WhiB3 is a redox- and pH-responsive transcriptional regulator from Mycobacterium tuberculosis, and the target here was its 4Fe-4S Wbl-type domain. The binding site spanned helices and loops, combining aromatic and aliphatic side chains with several acidic ones.

Target sequence: LCRGMDSSMFFHPDGERGRARTQREQRAKEMCRRCPVIEACRSHALEVGEPYGVWGGLSESERDL

Starting minibinder, 93 residues: SAKILAVSVSDLDEKTAKELEKAIRDAVNSLMEEKGADWLLMIKAKKGRLRGALFVKESPDADEIIAEAKKLVEKILKKAKKKGKVRSFSIEA

In silico complex, binder last:
């Protein structure tokens, strides 16, 4: 499911805003829900303070909280 | 649970960062397709930094797979360092 995928879908293009940004986040989160390493991905992103992208089902803004 | 290989490179120009992102993604993807493990590679070049992590789902082979991936990434980054395109990098398993 997440195997061998281009991870670019998990990262916002420069300047992406509004509906396009929200839609990408939802698609990325749907992929994360099927990912066999979702928990490790999420924990890593929170531990290292990763500022960009959807990791482990969490958006950039969700990780800032 | 998963085994993790983390990569971080700073102070890159945008062209070099994107070249390294692609090179590492291609090499790691090829290796992981051969292994048949459950895995995820998250890697992105942005604002002069290249950051990423390879996640390999726990299995009897996971440590060996991570070690092989580490060697591939090290080879790529050391080659770039010899060319003066990378000052320093961090790889942590």
């Amino acid at each position: 499911l997440c195997r061998g995928m281009d991870s670019s879908m998990f990262f916002h293009p420069d300047g992406e805003r509004g509906r396009a940004r929200t839609q990408r986040e939802q698609r990325a989160k749907e992929m994360c829900r099927r990912c066999p390493v979702i928990e490790a991905c999420r924990s890593h992103a929170l531990e290292v303070g990763e500022p960009y992208g959807v990791w482990g089902g969490l958006s950039e803004s969700e990780r800032d909280l | 649970s998963a085994k993790i290989l983390a990569v971080s490179v700073s102070d890159l120009d945008e062209k070099t960062a994107k070249e390294l992102e692609k090179a590492i993604r291609d090499a790691v993807n090829s290796l992981m397709e051969e292994k048949g493990a459950d895995w995820l590679l998250m890697i992105k070049a942005k604002k002069g930094r290249l950051r990423g992590a390879l996640f390999v789902k726990e299995s009897p082979d996971a440590d060996e797979i991570i070690a092989e991936a580490k060697k591939l990434v090290e080879k790529i980054l050391k080659k770039a360092k010899k060319k003066g395109k990378v000052r320093s990098f961090s790889i942590e398993a």

The binder met this site mainly through its first three strands. All structures and binding changes came from computational modelling, and none was measured. Each variant added one mutation to the incumbent, the best binder up to that point.

## Variant 1: tryptophan 39 to tyrosine

Trp39, on the binder's second strand, lay against target Arg3 and Gly4. Tyrosine was predicted to impair binding, and the starting design remained the incumbent. The new ring kept both contacts and added a hydrogen bond to the backbone of target Gly4, which apparently did not make up for losing the larger indole.

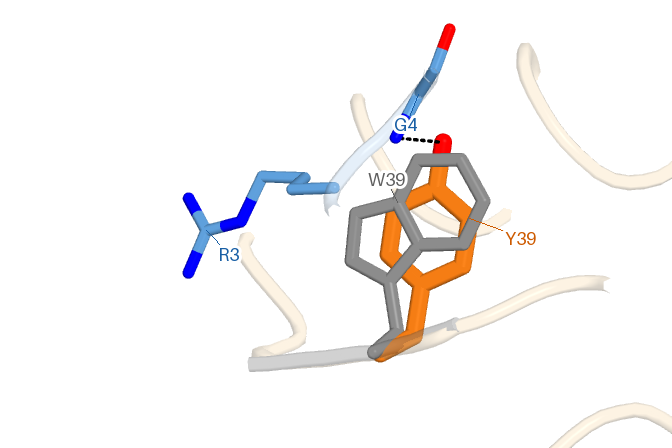
Tryptophan 39 to tyrosine, with the old side chain in gray, the new one in orange, and target Arg3 and Gly4 in blue. Dashes in these pictures mark polar contacts in a single prediction; the text goes by what most predictions agree on, which may be fewer bonds.

## Variant 2: alanine 2 to leucine

On the first strand, binder Ala2 rested against target Val37. Predicted affinity decreased sharply with leucine, and the mutation was dropped. The binder could no longer be placed reliably on the target, perhaps because a space suited to a methyl group could not take a branched side chain.

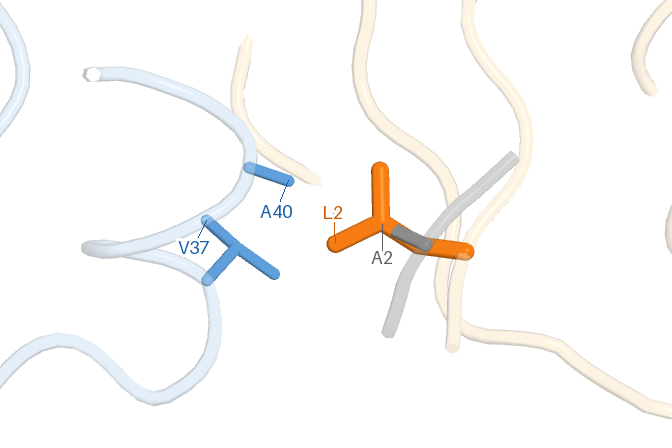
Alanine 2 to leucine, with target Val37 and Ala40.

## Variant 3: leucine 40 to tyrosine

Binder Leu40, on the second strand, made nonpolar contacts with target Cys2, Val37 and Cys41. Tyrosine left predicted affinity essentially unchanged and was not adopted. It contacted target Cys2, Arg3, Cys35, Pro36 and Val37, while binder Ala2, Ile4 and Ala37 lost their respective contacts with target Val37, His44 and Arg3. The gains and losses may have cancelled.

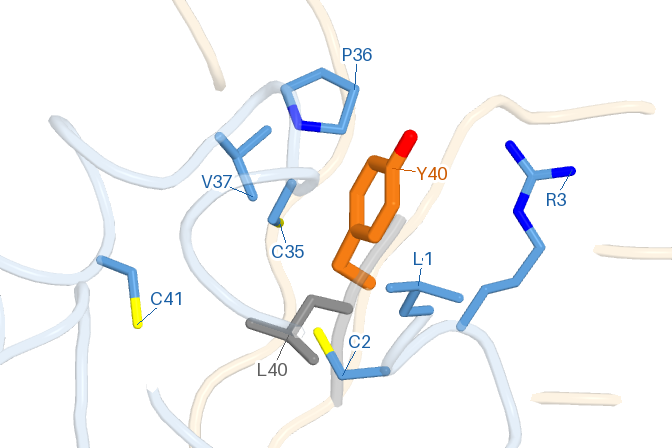
Leucine 40 to tyrosine, with target Cys2, Arg3, Cys35, Pro36, Val37 and Cys41.

## Variant 4: glutamate 33 to leucine

Glu33, in the binder's first helix, only grazed target Gly4. With leucine, predicted affinity decreased, so glutamate stayed. Leucine found no lasting partner, and the backbone hydrogen bond from binder Ala37 to target Arg3 disappeared. The mutation probably added hydrophobic surface with nothing on the target to bury it.

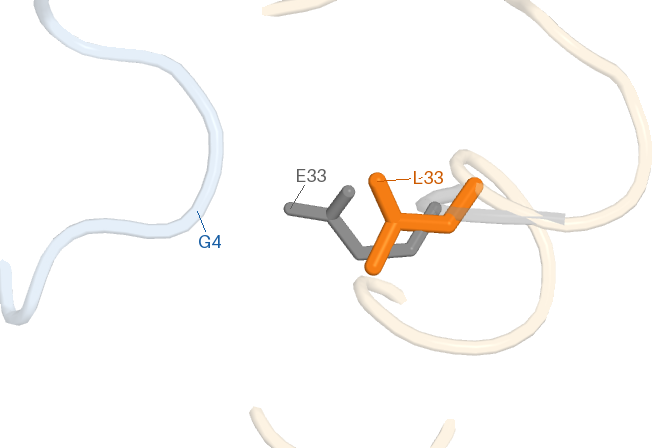
Glutamate 33 to leucine, with target Gly4.

## Variant 5: alanine 37 to proline

Binder Ala37 sat in the loop before the second strand, its backbone hydrogen-bonded to target Arg3. Proline was predicted to improve binding, and this variant became the incumbent. Its ring leaned against Arg3, while neighboring binder Gly36 took over the backbone hydrogen bond. Proline restricts backbone rotation, so it may also have held the loop in a useful shape.

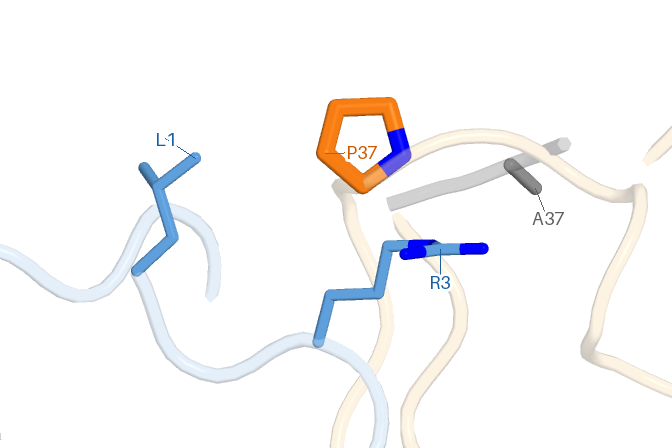
Alanine 37 to proline, with the old binder overlaid on the new pose and target Leu1 and Arg3 drawn.

## Variant 6: arginine 25 to phenylalanine

From the first helix, binder Arg25 brushed target Asp6 and Ser7. Phenylalanine made no appreciable difference to predicted binding, and the incumbent stood. The ring settled against target Met5 and Asp6, and binder Lys46 gained a hydrogen bond to the backbone of target His12. Loss of the bond between binder Gly36 and target Arg3 may have offset these additions.

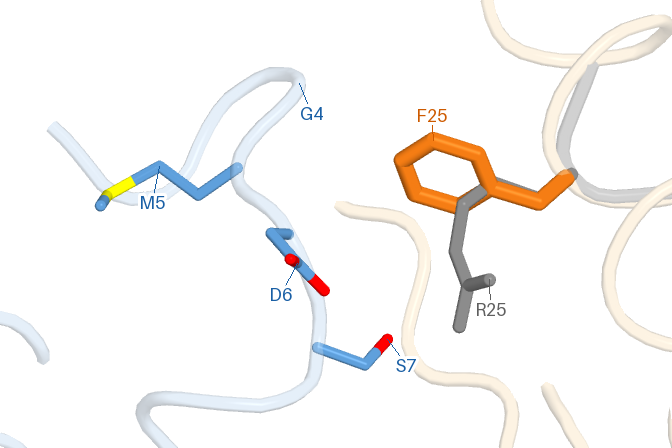
Arginine 25 to phenylalanine, with target Gly4, Met5, Asp6 and Ser7.

## Variant 7: proline 37 to glutamine

In the incumbent's loop, Pro37 lay against target Arg3. Predicted affinity probably decreased with glutamine, and proline was retained. Gln37 made a backbone hydrogen bond to Arg3, as alanine had. Among other shifts, binder Lys35 replaced Gly36 as a partner of Arg3, and binder Lys46 lost a salt bridge to target Asp14. Though uncertain, the result fitted a preference for a stiffer loop.

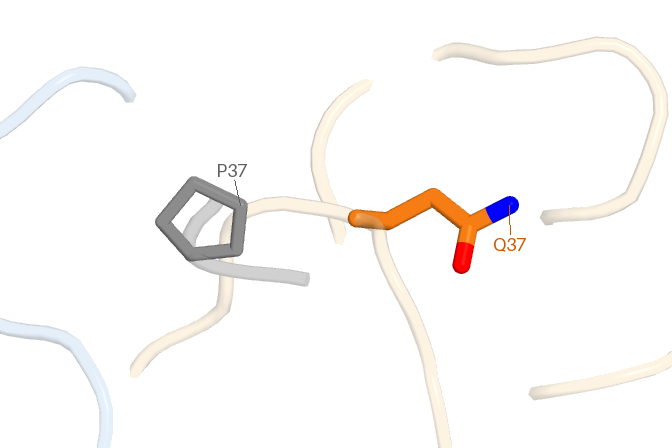
Proline 37 to glutamine, with the old binder overlaid on the new pose and no target residue near enough to draw.

## Variant 8: alanine 53 to asparagine

Binder Ala53, on the third strand, sat against target His44. Asparagine was predicted to impair binding severely and was discarded. No dependable bound arrangement emerged. A plausible explanation was that the larger, polar amide entered a snug space where it could not satisfy its hydrogen bonds.

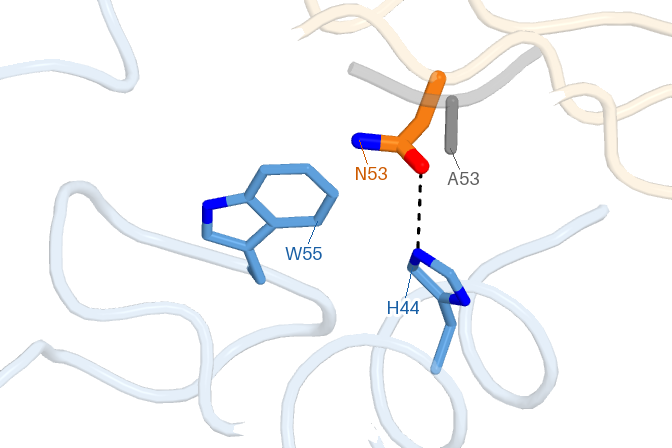
Alanine 53 to asparagine, with target His44 and Trp55.

## Variant 9: leucine 40 to alanine

Leu40 on the binder's second strand still contacted target Cys2, Val37 and Cys41. Predicted affinity increased with alanine, which joined Pro37 in the incumbent. The methyl group only skimmed target Cys2, Cys35 and Val37, and binder Trp39 lost its contact with target Gly4, so the contacts did not explain the gain. A small side chain may have let the sheet settle more comfortably, although the neutral result with tyrosine argued against a simple size rule.

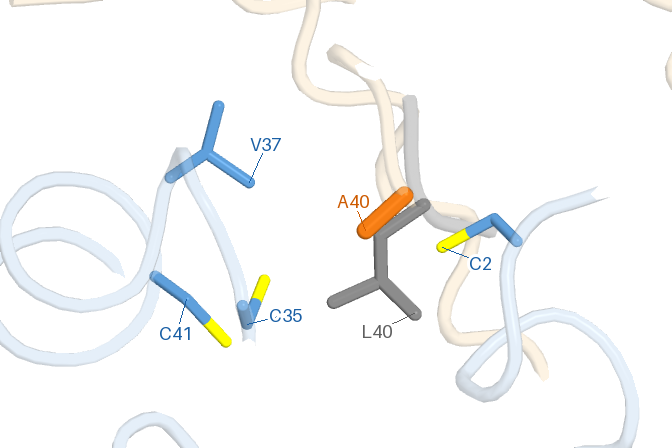
Leucine 40 to alanine, with target Cys2, Cys35, Val37 and Cys41.

## Variant 10: tryptophan 39 to tyrosine

In this incumbent, binder Trp39 made only glancing contact with target Cys2, Pro36 and Val37. Tyrosine was again predicted to impair binding, and tryptophan stayed. Tyr39 lay against target Arg3, and contacts appeared elsewhere, including a hydrogen bond from binder Asn29 to the backbone of target Gly4. These gains left the decline unexplained; tryptophan may have helped support the binder's own structure.

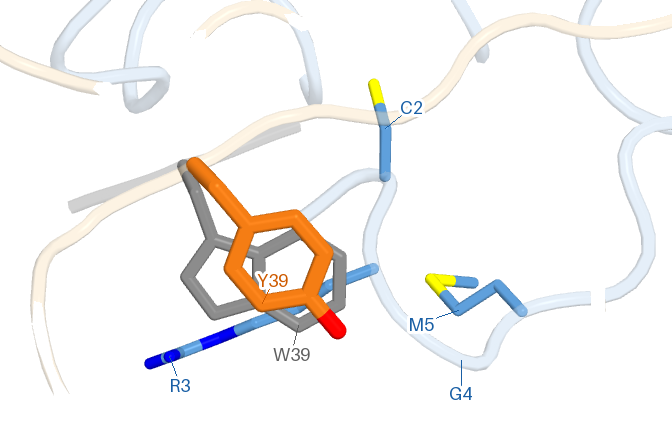
Tryptophan 39 to tyrosine, with target Cys2, Arg3, Gly4 and Met5.

## Variant 11: serine 90 to arginine

Ser90, on the binder's fourth strand, had no persistent contact with the target. Predicted affinity held about level with arginine, which was not carried forward. The longer side chain found no steady partner either, suggesting that this position lay outside the working interface.

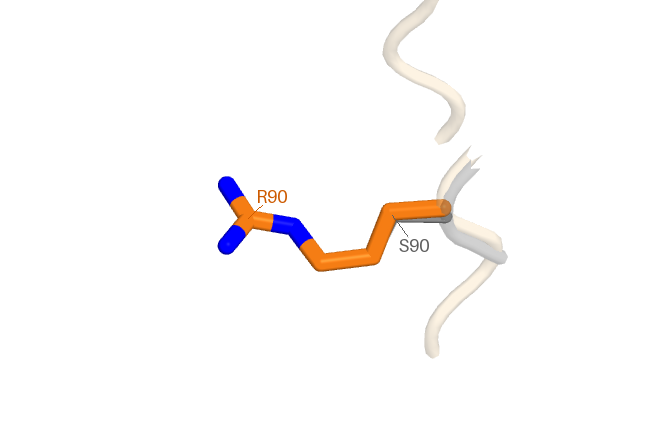
Serine 90 to arginine, with no target residue near enough to draw.

## Variant 12: methionine 42 to tyrosine

Binder Met42, on the second strand, nestled among target Phe10, Phe11 and Trp55. Tyrosine caused a large decrease in predicted affinity and was rejected. It kept target Phe10 and Trp55 but exchanged Phe11 for Cys2 and Cys41. The binder's first helix gained contacts with target Gly4, while binder Asp38 and Ala53 lost target Pro36 and His44, respectively. The rigid ring likely shifted the binder, whereas flexible methionine could conform to the aromatic cluster.

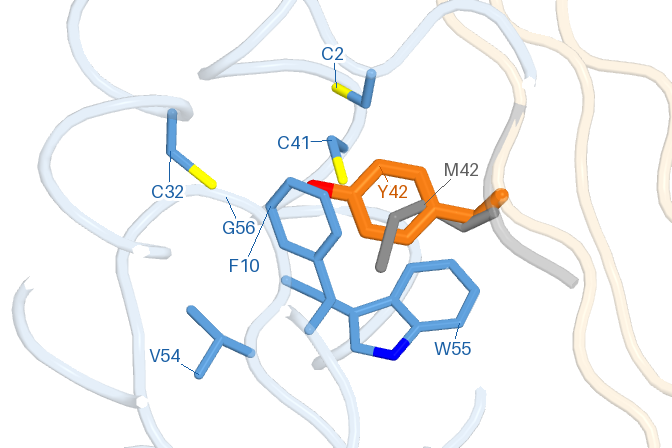
Methionine 42 to tyrosine, with target residues including Cys2, Phe10, Cys41 and Trp55.

## Variant 13: arginine 25 to glutamine

Arg25, in the binder's first helix, now lightly touched target Met5 and Ser7. Glutamine was predicted to improve binding and entered the incumbent. Its own contacts with target Met5, Asp6 and Ser7 were faint, but binder Lys57 gained a hydrogen bond to the backbone of target Pro36 and a contact with target Val37. Phenylalanine had also removed the charge, without benefit, so a modestly sized polar side chain may have helped indirectly by letting the binder seat better.

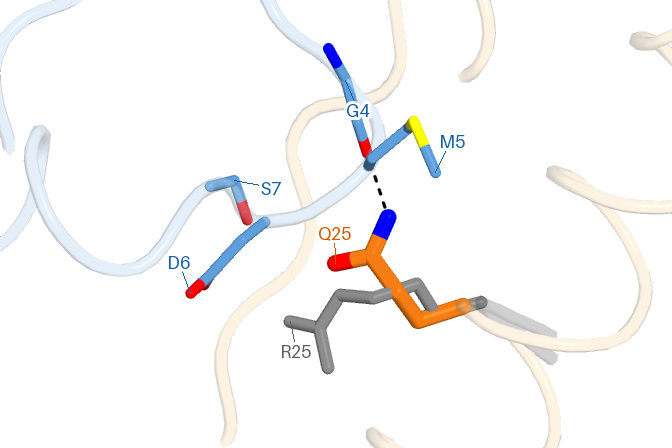
Arginine 25 to glutamine, with target Gly4, Met5, Asp6 and Ser7.

## Variant 14: phenylalanine 55 to arginine

Binder Phe55, on the third strand, covered a patch formed by target Val37, Ala40, Cys41, His44 and Trp55. With arginine, predicted affinity decreased steeply, and the incumbent was kept. The modelled complex was too uncertain to assign contacts. The mutation presumably removed a hydrophobic anchor and put a charge against a largely nonpolar surface.

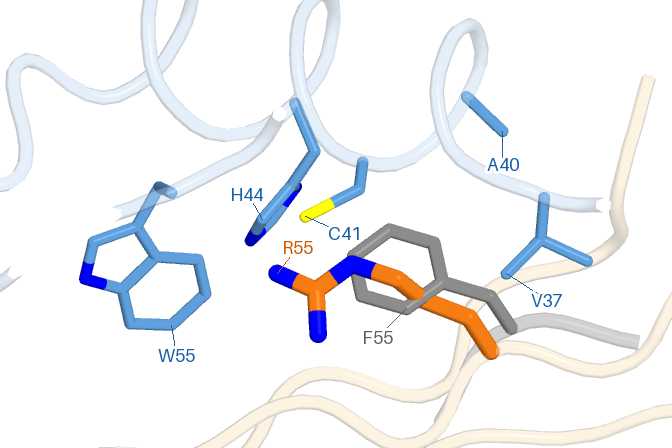
Phenylalanine 55 to arginine, with target Val37, Ala40, Cys41, His44 and Trp55.

## The final design and what the predictions favored

The best design combined alanine 37 to proline, leucine 40 to alanine and arginine 25 to glutamine. Its predicted affinity was far higher than that of the starting design, and its interface was modelled with confidence.

Final sequence: SAKILAVSVSDLDEKTAKELEKAIQDAVNSLMEEKGPDWALMIKAKKGRLRGALFVKESPDADEIIAEAKKLVEKILKKAKKKGKVRSFSIEA

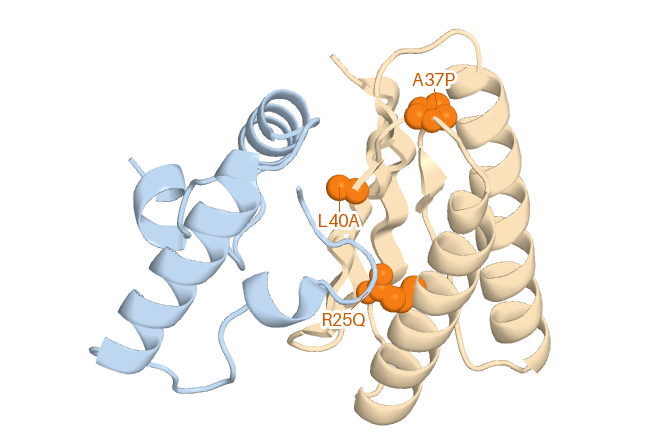
The whole final complex, with the target in pale blue, the binder in pale orange and the mutated side chains as orange spheres.

The predictions favored a binder sheet with a closely fitted hydrophobic center: flexible Met42 against target Phe10, Phe11 and Trp55, aromatic Phe55 on the patch around target Cys41, and small Ala2 and Ala53 facing target Val37 and His44. Supporting contacts, not tested by mutation, included binder Ile4 against target His44, a backbone hydrogen bond from binder Ile43 to target Ser7, and salt bridges from binder Lys46 and Arg51 to target Asp14 and Glu50, respectively.

The predicted gains came at the margins, where the favored binder residues were a rigid proline at 37, a small alanine at 40 and a neutral, polar glutamine at 25. Extra contacts alone were a poor guide. The predictions argued against tyrosine at binder position 39 and leucine at 33, and most strongly against enlarging positions 2 or 53, placing a rigid ring at 42, or putting a charge at 55.